Fitting a nanobody to a Streptomyces DUF3223 protein

An arginine stands out on the helical surface of our target, a DUF3223 domain-containing protein from Streptomyces phaeochromogenes. Its long, positively charged side chain sits beside an aspartate, with a stretch of mostly nonpolar residues and several loops nearby. The binder is a 113-residue nanobody.

The target sequence: MAKVWVGTREFPSKASVTAEYQRILAKYPGDAAAVPAGSQRVTGSDDEAFIRDLIASHPDIVEKTGSGIDHFEVRHYDFGTRGVCLVRTDGTDIDVSLPWSVKHLPTTPPQ

The starting nanobody: QVQLVESGGGLVQPGRSLRLSCAASGYLFSVYPSAWYRQAPGKQRELVASITIIGKTEYADSVKGRFTISRDNGKNTVYLQMNSLKPEDTAVYYCNVYLLLYWGQGTQVTVSS

Modelled complex:
């Protein structure tokens, strides 16, 4: 398996990055009082940094960032899937596909 | 600690060209998207050009066909080539990295006869 990099962190494979982001998202099982119901704001600073570094590989991430990143939320979907929503500084939001981000991770070491 | 140094600004006549550079220490352009923003007096800061880690570029409509963003990963530098400059391009130009987190100090571009 080819090594990949999330920011400057080396991972042995894309599968190992998937395992790591799944571990991170599992920390945020949902808040019944949140809007949307069952979502949860990512509050750990290391978790936020990892998500930011991971989504930087998404081909459309500059457009998705828009006015700026205020915070991330974990959102829960049908069949137990979890995803990340980017909440912008202007109050709008947009989903960012973590699987698509993983697909586009760099395979050359940072210089 | 991330440090960004912009250079290449100046006073030029309309129709001329400038090339802006942004060199980084503590940051690698190869692993994060980069962008150029500009801010004219009395205006909000606007995105001019961006480049993703896969090399996908985007441009503001007002600069398409005249400006080109590029990256030299070996020199850890991002460039903005600005051709056919107009007075309305007058602004402070800022290098931005890490999805709006880190900014340079800016370089003044003035286009005036």
């Amino acid at each position: 398996m080819a090594k990949v990099w999330v920011g400057t962190r080396e991972f042995p494979s894309k599968a190992s990055v998937t395992a790591e982001y799944q571990r991170i998202l599992a920390k945020y099982p949902g808040d019944a009082a949140a809007v949307p119901a069952g979502s949860q704001r990512v509050t750990g600073s290391d978790d936020e940094a990892f998500i930011r570094d991971l989504i930087a590989s998404h081909p459309d991430i500059v457009e998705k960032t828009g006015s700026g990143i205020d915070h991330f939320e974990v959102r829960h979907y049908d069949f137990g899937t979890r995803g990340v929503c980017l909440v912008r500084t202007d109050g709008t939001d947009i989903d960012v596909s973590l699987p698509w981000s993983v697909k586009h991770l760099p395979t050359t070491p940072p210089q | 600690q991330v440090q960004l140094v912009e250079s290449g600004g100046g006073l030029v006549q309309p129709g001329r060209s400038l090339r802006l550079s942004c060199a980084a220490s503590g940051y690698l352009f190869s692993v994060y998207p980069s962008a150029w923003y500009r801010q004219a007096p009395g205006k909000q800061r606007e995105l001019v050009a961006s480049i993703t880690i896969i090399g996908k570029t985007e441009y503001a409509d007002s600069v398409k066909g005249r400006f080109t963003i590029s990256r030299d990963n070996g020199k850890n530098t991002v460039y903005l080539q600005m051709n056919s400059l107009k007075p309305e391009d007058t602004a402070v130009y800022y290098c931005n990295v890490y999805l709006l987190l880190y900014w340079g100090q800016g370089t003044q571009v003035t286009v005036s006869s």

Every structure and binding effect described here is calculated, with none measured at the bench. Residues are numbered sequentially along each chain, without an antibody numbering scheme.

At the start, the nanobody's CDR1 loop reaches the target's D53, A56, V62, P110 and Q111. CDR2 touches S57, P59, V62 and P106, and its K56 forms a salt bridge with the target's D60. CDR3 lies against R52, the arginine in question, along with D53, I61, T65, G68 and I69. Each step makes substitutions in the current lead, the best design so far, and is compared with it.

1. Think of F29V in CDR1 and E58N in CDR2, taken together, as a predicted upgrade to binding. Position 29 has no steady target contact before or after. The binder's E58 has none either, but N58 hydrogen bonds to the target's E63. Replacing an acid with a neutral amide near another acid plausibly helps, though the pair shares the credit. Elsewhere, the binder's I53 and I54 pick up the target's A56 and H104, while L99 loses a backbone hydrogen bond. Both substitutions carry forward.

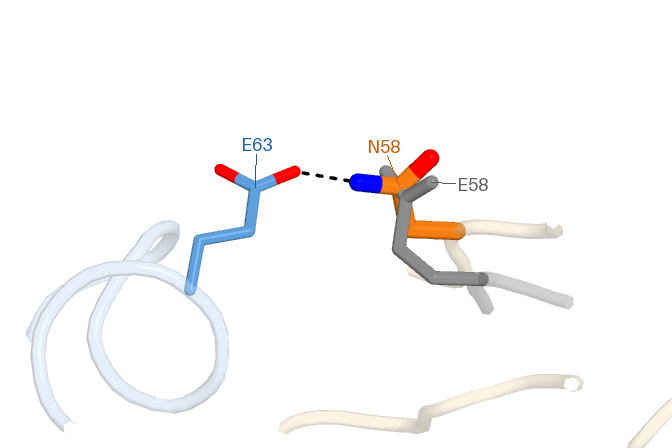
E58N beside the target's E63, with the old side chain in gray, the new one in orange and target residues in blue. In every panel, a dashed line is a polar contact in that particular model; the discussion ignores those that don't recur across predictions.

2. Against the current lead, Y32R and P33A in CDR1 are predicted to make a far poorer binder. In the lead, Y32 packs against the target's D53 and hydrogen bonds to it, while P33 rests on A56, I61 and V62. The variant has no reliable modelled pose. Arginine might seem a natural partner for aspartate, but the pair gives up both an aromatic face and a proline that probably shapes the loop.

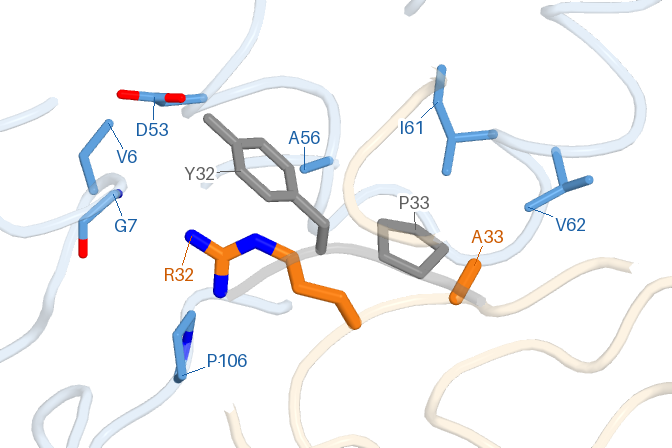
Y32R and P33A with nearby target residues, including D53, A56, I61 and V62.

3. For Y98E with L99G in CDR3, the computed effect on binding is strongly unfavorable. Y98 hydrogen bonds to the backbone of the target's R52 and lies against R52, A56 and I61; E98 keeps only the packing with R52. L99 touches the target's R52 and I69, whereas glycine merely grazes T65, G68 and I69. The likely cost is leaving a largely nonpolar patch uncovered.

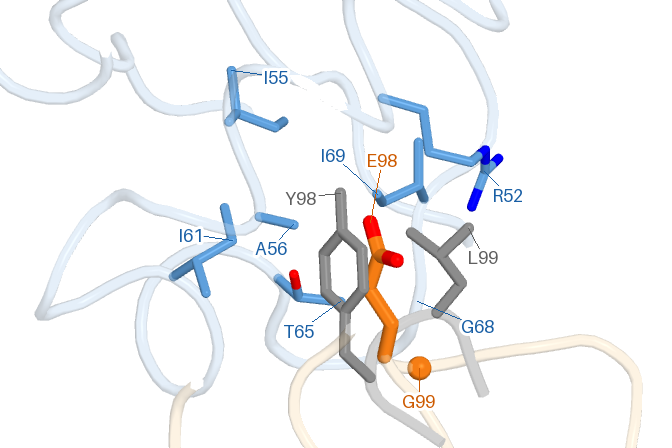
Y98E and L99G near the target's R52, A56, I61, T65 and I69.

4. V31G in CDR1 and S50N in CDR2, placed in the current lead, shift predicted binding unfavorably. V31 nestles against the target's G7 and P110, but glycine only brushes P110. Position 50 meets the target's V62 either way. The binder's L99 gains contacts, while I54 and K56 lose the target's H104 and P59. Losing valine's small hydrophobic surface is a reasonable suspect, though it is not tested alone.

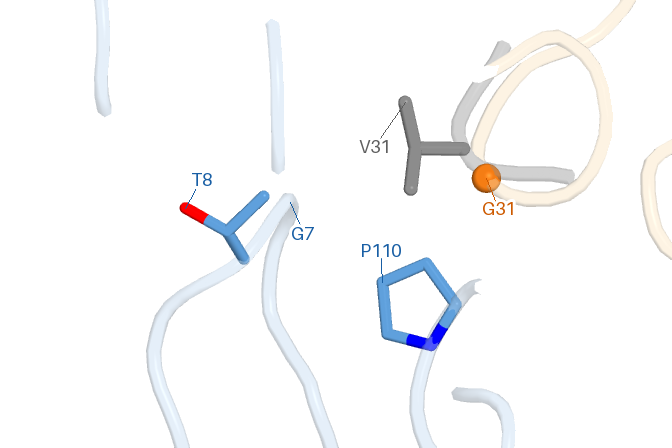
V31G near the target's G7, T8 and P110.

5. The binder with N58G in CDR2 and L99R in CDR3 should, by prediction, bind less avidly than the current lead. Glycine gives up the hydrogen bond to the target's E63. R99 still touches the target's R52, but loses leucine's contact with I69 and puts two positive charges close together. Either substitution could account for the drop, and the lead stays as it is.

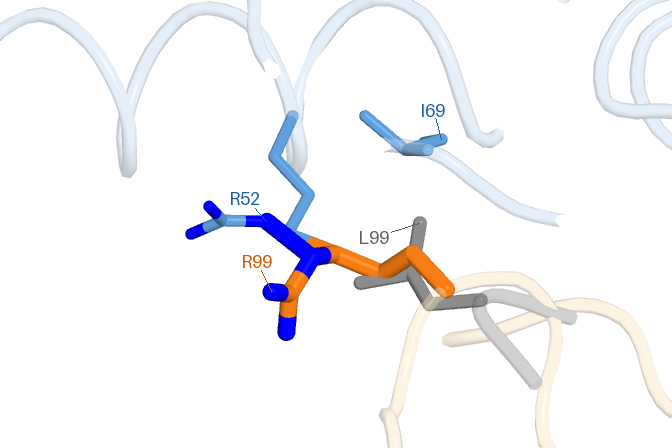
L99R beside the target's R52 and I69.

6. L28I in CDR1 with Y98W in CDR3 has essentially no effect on modelled binding. Isoleucine meets the target's P110 and Q111 just as leucine does. Tryptophan keeps tyrosine's packing with the target's R52, A56 and I61, spreads onto I55, T65 and I69, and trades the hydrogen bond to R52's backbone for one to T65. A broader footprint need not mean a better design, and neither substitution is kept.

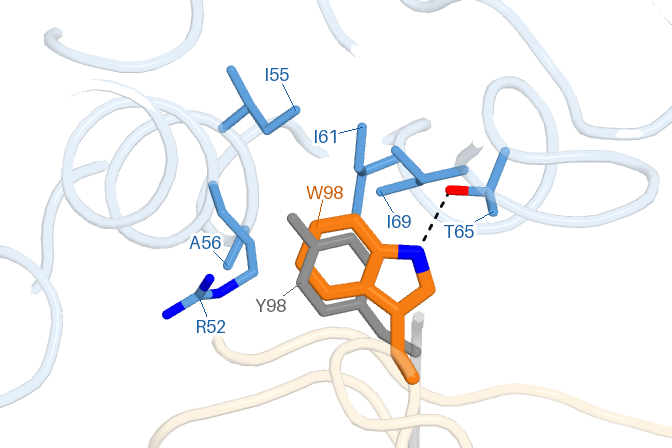
Y98W among the target's R52, I55, A56, I61, T65 and I69.

7. Think of S30D in CDR1 as a computed downgrade to binding. Serine and aspartate both just skim the target's P110 and Q111, so the new charge finds no partner there. Elsewhere, the binder's Y32 gains the target's G7 and I54 loses H104. The loop may settle differently, but the contacts offer no clear explanation.

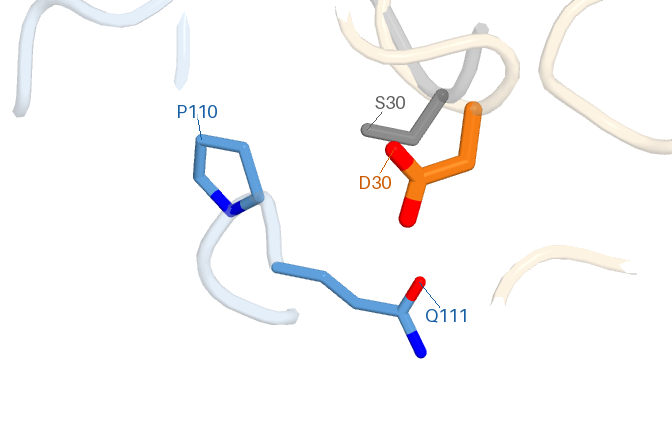
S30D near the target's P110 and Q111.

8. Against the current lead, T52P in CDR2 and Y98E in CDR3 are predicted to leave a much poorer binder. The binder's T52 rests on the target's P59, a contact proline does not hold. Its neighbor I53 loses the target's S57 and P106, suggesting a distorted CDR2. E98 abandons tyrosine's contacts and touches the target's V62 instead. Glutamate here has now featured in two large losses, though never alone.

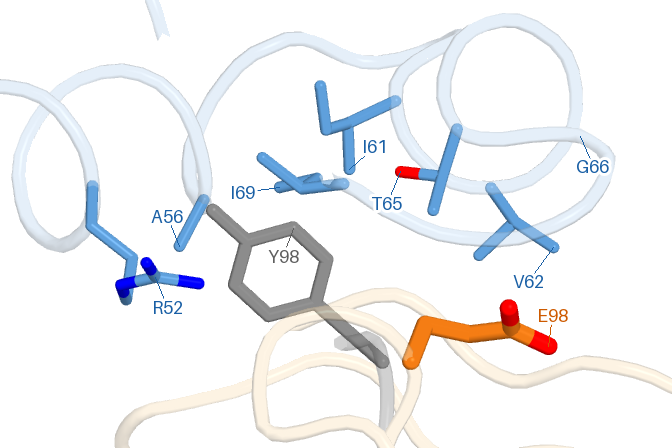
Y98E with surrounding target residues, including R52, A56, I61 and V62.

9. For P33Y in CDR1, the predicted effect is sharply unfavorable for binding. Proline fits against the target's A56, I61 and V62, and with tyrosine no convincing complex emerges. Since the design carrying the smaller alanine also fares badly, size may be only part of the story. Proline's compact ring and constrained backbone probably both matter.

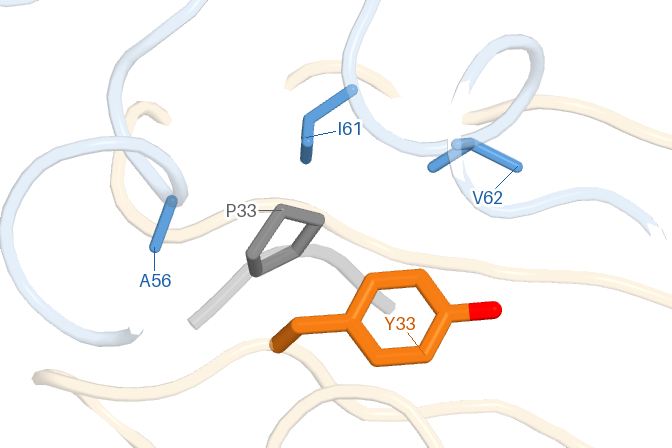
P33Y beside the target's A56, I61 and V62.

10. I53F, placed in the current lead's CDR2, shifts computed binding far in the unfavorable direction. Isoleucine tucks against the target's A56, S57 and P106, while the phenylalanine variant cannot be docked with confidence. Both side chains are hydrophobic, so shape is the likely issue: a broad, flat ring may not fit where a branched chain does.

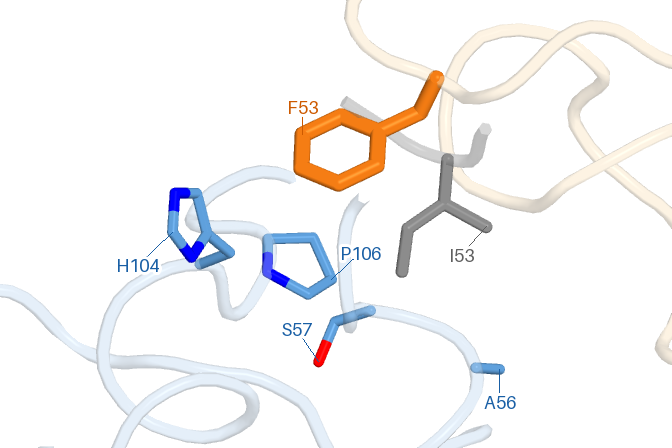
I53F near the target's A56, S57, H104 and P106.

11. The binder with S30P in CDR1 is expected to bind less avidly than the current lead. Serine lightly touches the target's P110 and Q111, and proline only Q111. Further along the loop, the binder's P33 loses the target's V62. As with aspartate, the cost may be indirect, through a change in how CDR1 sits.

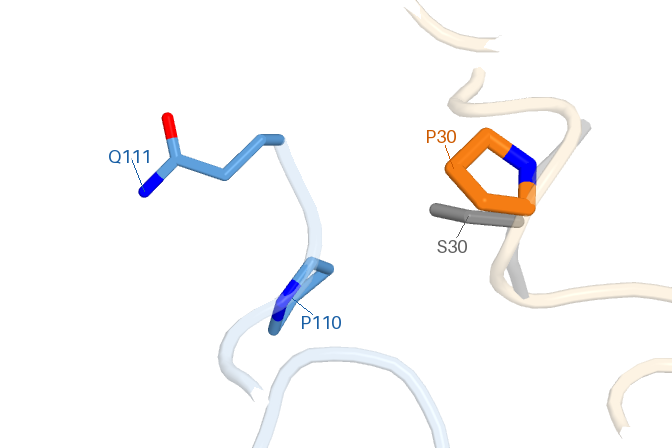
S30P near the target's P110 and Q111.

12. Y98Q in CDR3 improves predicted binding. Glutamine gives up tyrosine's contacts with the target's R52, A56 and I61 and settles against T65. Its neighbors move in: the binder's Y32 and L100 now meet R52, and L99 reaches A56, although L100 loses G68. A slimmer side chain may make room that tyrosine and tryptophan do not, without bringing glutamate's charge. This variant becomes the current lead.

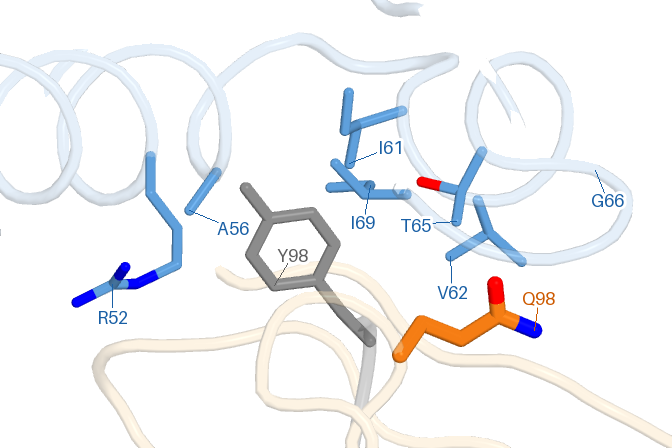
Y98Q among target residues including R52, A56, I61 and T65.

13. Think of S30A in CDR1 plus L99Y in CDR3 as roughly neutral for predicted binding. Alanine rests on the target's P110, which serine only skims. Tyrosine keeps leucine's packing with the target's R52, A56, I61 and I69 and adds hydrogen bonds involving R52 and the backbone of A56, while the binder's L100 loses R52. The new bonds may only repay the cost of taking a hydroxyl out of water. The lead is unchanged.

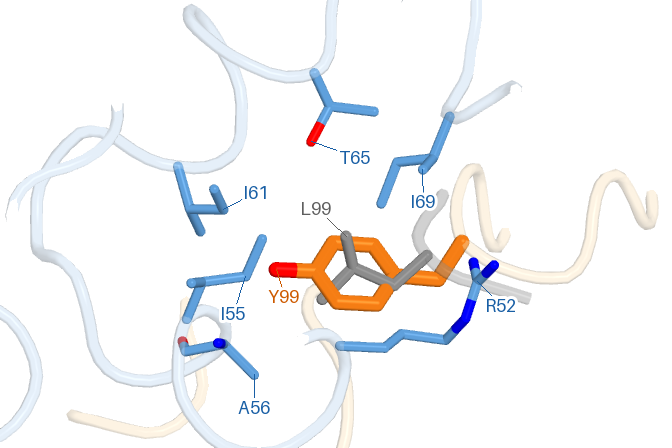
L99Y among the target's R52, I55, A56, I61, T65 and I69.

14. Against the current lead, V31T and Y32A in CDR1 are predicted to give a poorer binder. Threonine preserves valine's contacts with the target's G7 and P110. Alanine, however, loses tyrosine's packing on the target's R52 and D53 and its hydrogen bond to D53, barely reaching A56. The binder's Q98 swings over to bond with R52 and D53, apparently without making up the loss. The missing ring is the likelier cause.

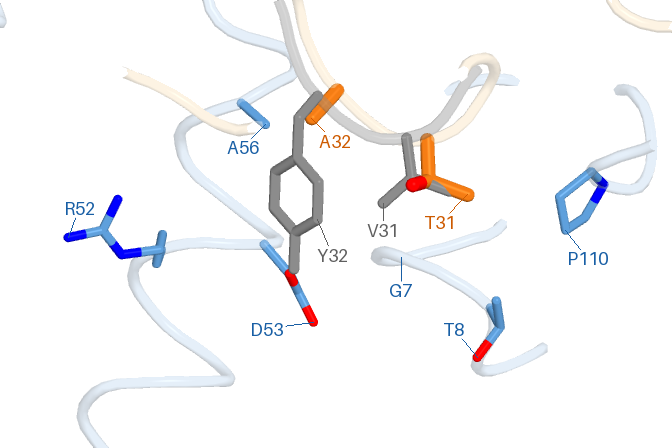
V31T and Y32A near the target's G7, R52, D53, A56 and P110.

15. For L99Y with L101F in CDR3, the modelled effect on binding is unfavorable. Tyrosine again covers the same target residues as leucine, hydrogen bonding to the backbone of R52 and A56. Position 101 stays at the margin, grazing the target's G68 and I69 as leucine and R52 and I69 as phenylalanine. The binder's Y32 and L100 both lose their packing with R52, perhaps crowded by the added bulk.

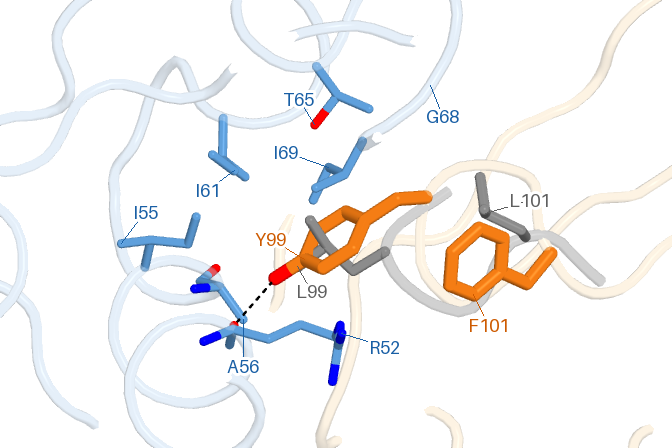
L99Y and L101F near target residues including R52, A56, G68 and I69.

16. S34T in CDR1 and L99F in CDR3, placed in the current lead, shift predicted binding favorably. Position 34 makes no steady target contact in either form. Phenylalanine keeps leucine's contacts and adds the target's I55 and T65, plausibly filling the patch without tyrosine's hydroxyl to accommodate, though S34T may contribute. The binder's Y32 gains a hydrogen bond to R52 and L101 reaches the target's T89, while P33 loses A56 and N58 loses its bond to E63. Both substitutions are kept.

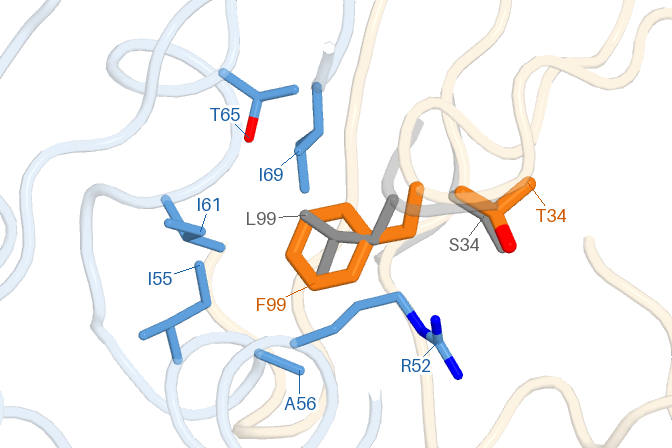
L99F and S34T, with the target's R52, I55, A56, I61, T65 and I69.

The best design overall carries F29V, S34T, E58N, Y98Q and L99F. It is predicted to bind far better than the starting nanobody, with a confidently modelled interface.

Its sequence: QVQLVESGGGLVQPGRSLRLSCAASGYLVSVYPTAWYRQAPGKQRELVASITIIGKTNYADSVKGRFTISRDNGKNTVYLQMNSLKPEDTAVYYCNVQFLLYWGQGTQVTVSS

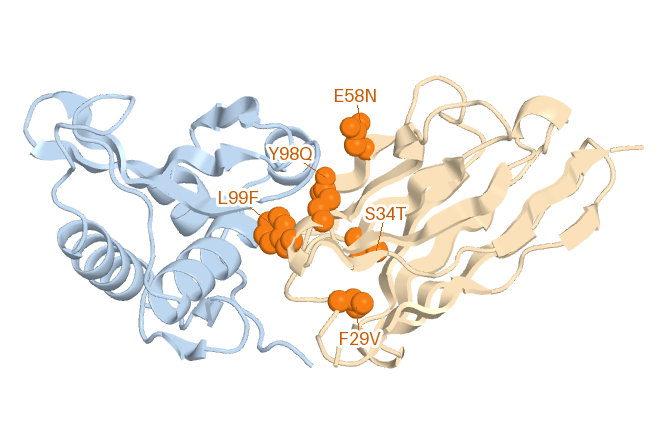
The final complex, with the target in pale blue, the binder in pale orange and side chains that differ from the start as orange spheres.

So what does this target want? The predictions favor a large nonpolar side chain at binder position 99, with phenylalanine covering the target's R52, I55, A56, I61, T65 and I69. Next door at 98 they favor glutamine, which in the final model hydrogen bonds to the backbone of the target's V62 and G66. In CDR1 they favor keeping Y32 against the target's R52 and D53, P33 against V62, and a small hydrophobic side chain at 31. In CDR2, the branched I53 fits the target's A56, S57 and P106, supported by I54 and the salt bridge from K56 to D60, neither of which is varied here.

The predictions argue most directly against aromatic rings at binder positions 33 and 53, and against aspartate or proline at 30. With less certainty, because these come in pairs, they also disfavor glutamate at 98, glycine or arginine at 99, proline at 52, glycine at 31 and removing the ring at 32.